# Side-chain swaps in a minibinder against a DUF1566 domain-containing protein

The target is a DUF1566 domain-containing protein from Gammaproteobacteria.

Target sequence: MPISIIRPRHLLGLVFISLGLAGCDFYATAPSCLDYFEPGDRSGFITDDNGLAKQTATDTLWYRCAAGQRFSGARCQGDPTKLDWDGAMAYAQEFAEKSGKAWRIANNEEMQSIQQSACQSPSVNPNVFKGIEVNNYWTSSETWSHDSLRCSTYLFQGTMYCRQARNTELPFLLVLDRKG

Starting binder sequence: SDTEEVIEIIKEDIQFLKQVIKTTRIQIKVVKKEKKIAQDSGEKELARQLHKKEKILKLKLYYTKKPLKQKFKQLKDFKQKRREERIARGEPPD

All structures here are computed, so every effect on binding is a prediction and not a measurement.

## E5->Q/E45->Y

The swaps E5->Q and E45->Y together are predicted to be neutral. In the binder's first helix, E5 hydrogen-bonds to H146 in a target loop, whereas Q5 simply rests against that histidine. The binder's D2 picks up a hydrogen bond to H146 and its I9 also makes contact, which may compensate, while its Q27 loses touch with the target's F26. Position 45, in the second helix, has no lasting contact with either side chain. The starting sequence remains the working design.

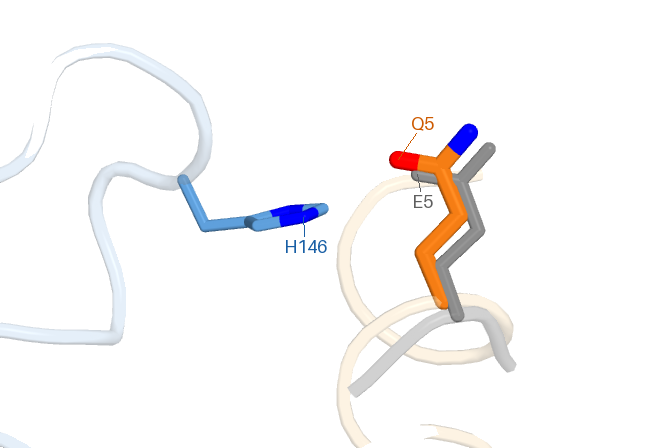
E5->Q beside the target's H146, with the old side chain in gray, the new one in orange and target residues in blue. The close-ups each come from a single predicted structure, whose polar contacts are dashed; some don't hold up in repeat predictions, and the text doesn't count them.

## V6->L/E45->Y

With V6->L and E45->Y, predicted affinity decreases sharply. The binder's V6 lies against the target's H146 and L149, but the variant yields no reliable bound arrangement, so its contacts cannot be read. Since Y45 was tolerated in the previous pair, suspicion falls on leucine, whose longer reach may crowd a site that fits valine. That is an inference, as V6->L is not tested alone. Both swaps are dropped.

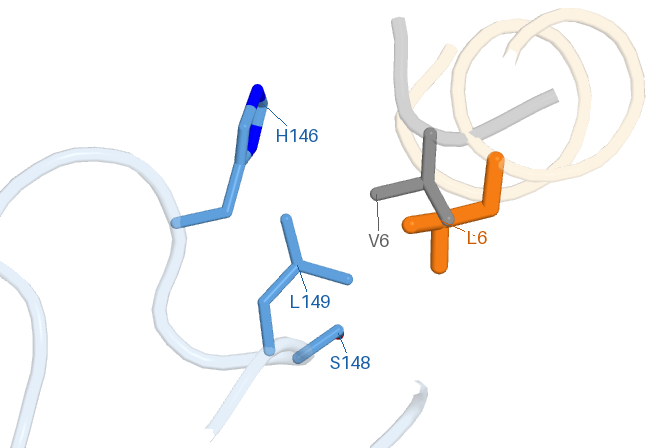
V6->L with the target's H146, S148 and L149.

## L46->D/Y63->F

Computed binding holds level when L46->D is combined with Y63->F, both in the second helix. Binder position 46 stays out of the interface. F63 retains the tyrosine's contacts with the target's V134 and F156, along with a hydrogen bond from its backbone to the target's Y154, which needs no side-chain hydroxyl. The binder's L57 also meets the target's T29, but the working design is unchanged.

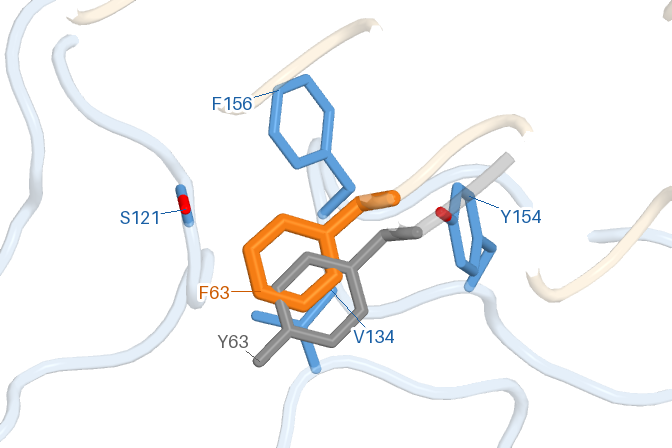
Y63->F among the target's S121, V134, Y154 and F156.

## V30->I

V30->I is predicted to be neutral. The binder's V30, in the first helix, touches the target's F26, and the larger isoleucine finds no consistent partner. Elsewhere the binder's K81 gains a hydrogen bond to the target's S148. Either these changes offset each other or neither matters much, and valine stays for now.

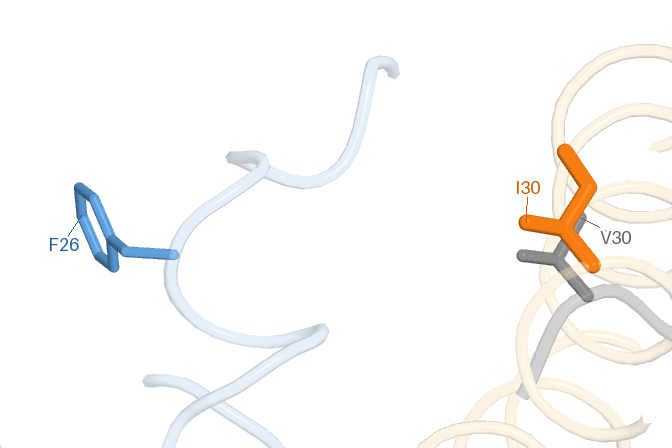
V30->I near the target's F26.

## Y63->F

On its own, Y63->F leaves predicted affinity about where it was. The ring again sits against the target's V134 and F156 and the backbone bond to Y154 persists, although the binder's Q27 parts from the target's F26. This nonpolar patch appears to use the aromatic ring and to be indifferent to the hydroxyl. The working design keeps tyrosine.

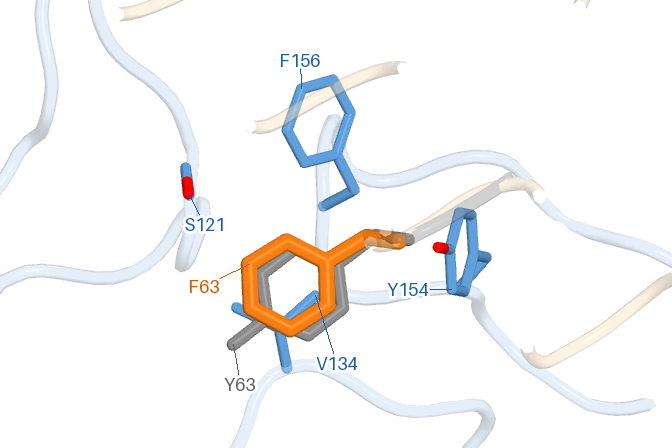
Y63->F with the target's S121, V134, Y154 and F156.

## E45->P

The swap E45->P produces no appreciable change in computed binding. Neither residue engages the target in a sustained way. Proline lacks a backbone NH and often disrupts helices, but any such cost does not show in this prediction. The swap is not kept.

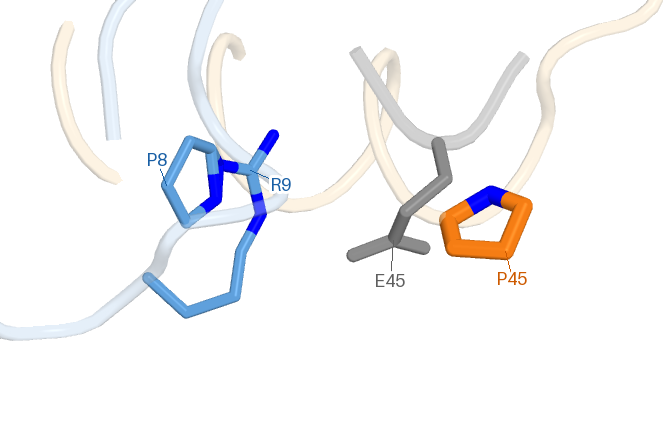
E45->P shown with the target's P8 and R9.

## D2->E/V30->I

Predicted affinity increases with D2->E and V30->I. At the start of the binder's first helix, D2 only grazes the target's H146 and S148. E2, a methylene longer, lies along H146 and hydrogen-bonds to the backbone of D147 and S148 and to the S148 side chain. A carboxylate is a good acceptor for backbone NH groups and hydroxyls, and the extra length seems to bring it within range of this loop.

I30 again lacks a consistent partner, and the binder's Q27 loses its contact with the target's F26. Because V30->I alone was neutral, D2->E is the likelier source of the gain. Both swaps enter the working design.

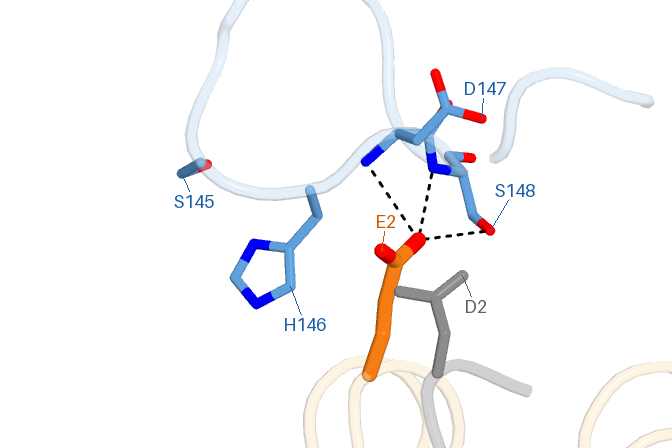
D2->E at the target loop formed by S145, H146, D147 and S148.

## Q74->N

Computed binding goes up with Q74->N, in the binder's second helix. Glutamine hydrogen-bonds to the target's Q164 and T168 and leans on A165. Asparagine keeps the T168 bond and the A165 contact but gives up Q164. Meanwhile the binder's Q70 comes to rest on T168, and its I56 reaches the target's F156.

The shorter amide may let the helix seat more closely, which would explain a gain despite a lost hydrogen bond. N74 is carried forward.

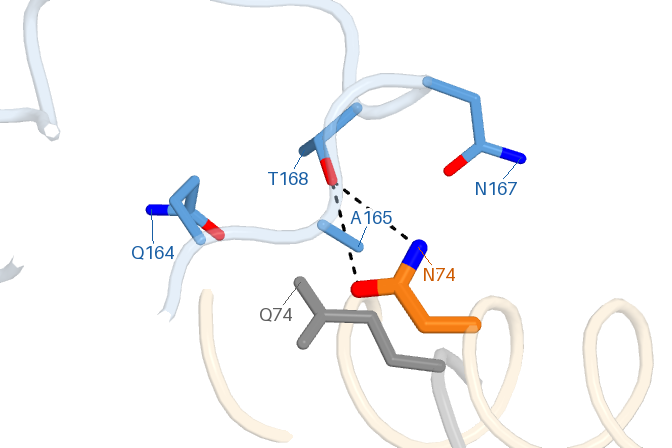
Q74->N beside the target's Q164, A165, N167 and T168.

## L59->K/K60->R

The pair L59->K and K60->R is predicted to be neutral. Binder position 59 remains at the fringe, brushing the target's S121 and F156 either way. R60 preserves the lysine's contact with F156, adds one with the target's Y27, and hydrogen-bonds to the target backbone at F26, Y27 and A28. The binder's I30, which touches Y27 in the current working design, loses that contact.

Arginine's guanidinium suits a run of backbone carbonyls, yet the new bonds bring no net benefit, perhaps because they replace bonds to water. Neither swap is retained.

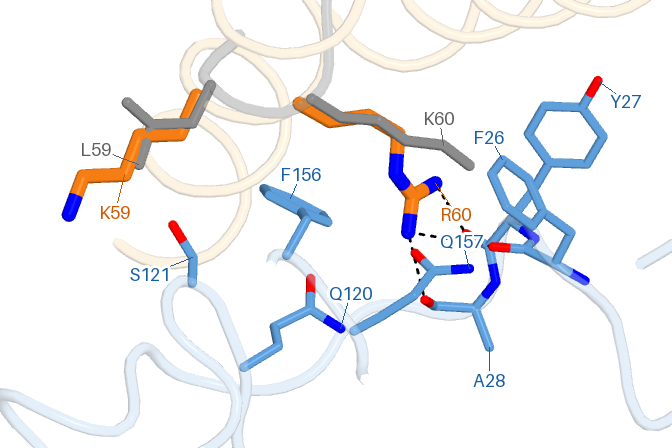
L59->K/K60->R with the target's F26, Y27, A28, Q120, S121, F156 and Q157.

## E2->R/I56->R

With E2->R and I56->R, predicted affinity is essentially unchanged. The binder's R2 still touches the target's H146 and bonds to it through the backbone, but the glutamate's bonds to D147 and S148 are gone. The binder's I56 contacts the target's T29, S32, Q120 and F156, whereas R56 lies along T29, A30 and P31.

The binder also shifts on the target. Its P67 settles against the target's Y154, while the E5 hydrogen bond to the target's H146 and the K66 salt bridge to the target's E133 disappear. The contacts do not explain why so many losses cost so little, but the result shows that the E2 bonds are not indispensable in every arrangement. The working design keeps E2 and I56.

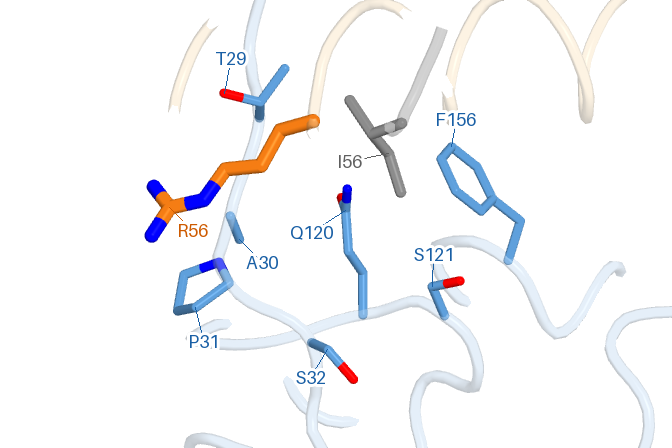
I56->R with the target's T29, A30, P31, S32, Q120, S121 and F156.

## I30->V

Restoring valine with I30->V is predicted to be neutral. The binder's I30 touches the target's Y27, and the shorter valine holds no lasting contact. That contact seems to contribute little, consistent with E2 supplying the earlier gain. Isoleucine stays.

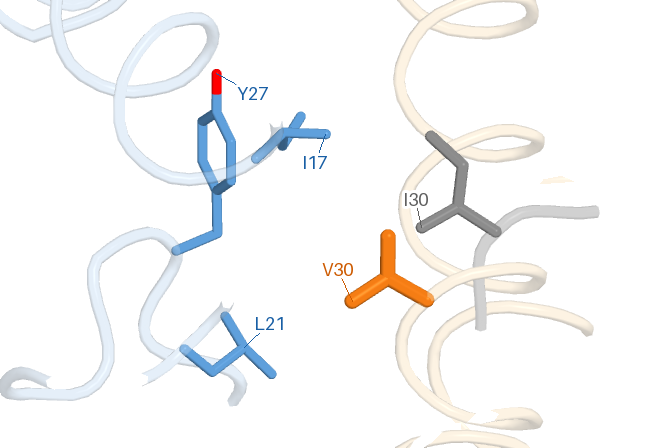
I30->V shown with the target's I17, L21 and Y27.

## P67->N

P67->N is predicted to be beneficial. In the binder's second helix, P67 makes only glancing contact with N136 and Y154, both on target strands. Asparagine hydrogen-bonds to N136 and lies against Y154. Its amide can both donate and accept, which suits a partner asparagine, and removing proline may also relax the helix.

These advantages apparently outweigh the loss of the binder's I56 contact with the target's F156 and of the backbone bond from its Y63 to the target's Y154. N67 joins the working design.

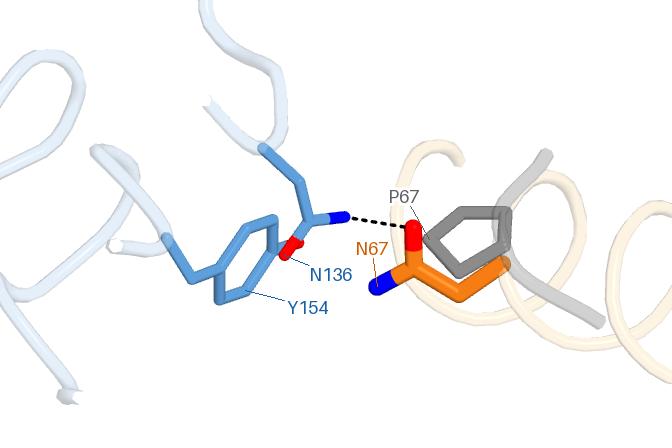
P67->N facing the target's N136 and Y154.

## K53->M

Computed binding stays about the same with K53->M. The binder's K53, in the second helix, skims the target's Y27 and T29, while methionine settles against A28. A small nonpolar contact at this margin seems to be worth little, and lysine is retained.

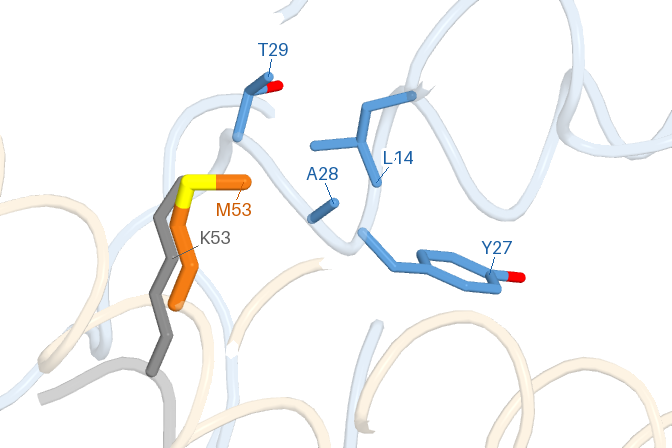
K53->M with the target's L14, Y27, A28 and T29.

## F16->M

For F16->M, predicted affinity neither increases nor decreases appreciably. This position in the binder's first helix has no persistent contact with the target, so trading one hydrophobic side chain for another gives the interface nothing new. F16 remains.

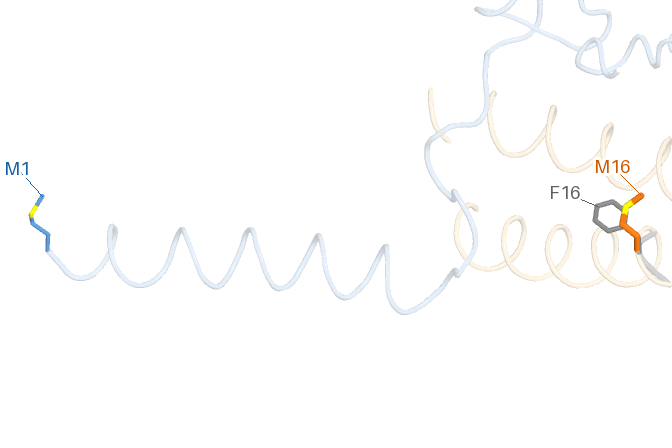
F16->M shown with the target's M1.

## I30->V

Made with N67 in place, I30->V is again predicted to be neutral. The binder loses its position 30 contact with the target's Y27 at no evident cost, so the two branched side chains look interchangeable here. The working design keeps I30.

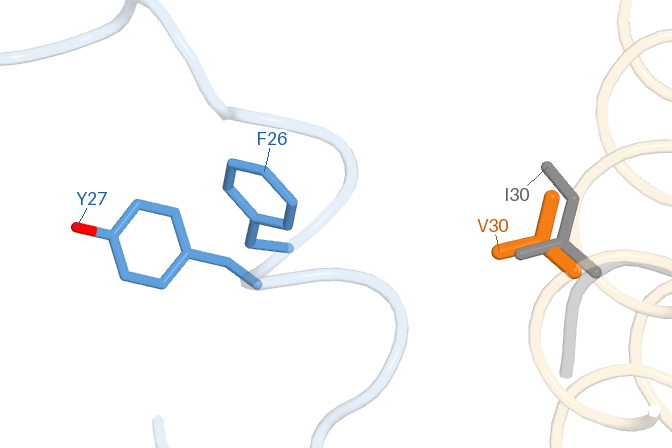
I30->V near the target's F26 and Y27.

## The resulting design

The best design carries D2->E/V30->I/P67->N/Q74->N. Its predicted affinity is far higher than that of the starting binder, and its interface is modeled with confidence.

Final binder sequence: SETEEVIEIIKEDIQFLKQVIKTTRIQIKIVKKEKKIAQDSGEKELARQLHKKEKILKLKLYYTKKNLKQKFKNLKDFKQKRREERIARGEPPD

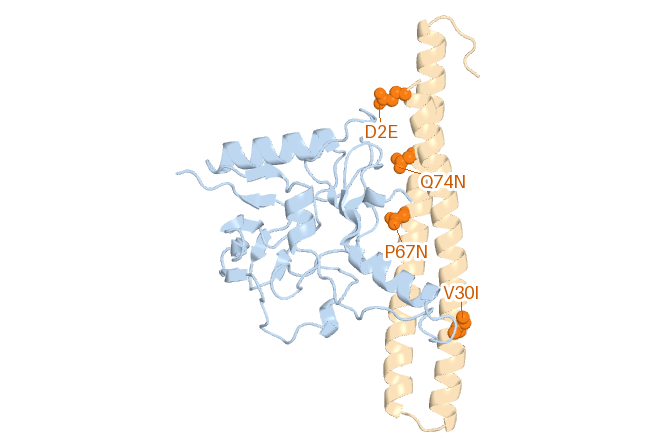
The whole final complex, with the target in pale blue, the binder in pale orange and the side chains that differ from the start as orange spheres.

## What this target wants from a binder

Along the binder's first helix, the predictions favor glutamate over aspartate at position 2, where it reaches the target loop from H146 to S148, and a compact valine at position 6 against H146 and L149. The binder's E12 and D13 form salt bridges with the target's R163, and D13 also bonds to Y161. These acids are never varied, so their importance is inferred from contacts alone.

Along the second helix, the predictions favor short amides: N67 for the target's N136 and Y154, and N74 for its A165 and T168. Either tyrosine or phenylalanine serves at binder position 63, over the target's V134 and F156. The binder's K66 pairs with the target's E133 and its K71 bonds to Y161 and Q164, though neither lysine is tested directly.

The main thing to avoid is probably leucine at binder position 6, which accompanies the only large predicted loss. The swaps tried at binder positions 16, 45 and 46, outside the interface, offer no predicted gain, and neither do the added contacts from positions 30, 53 and 60 to the target's F26 to A28 stretch. The modeled gains come with polar side chains whose length fits a particular partner on the target.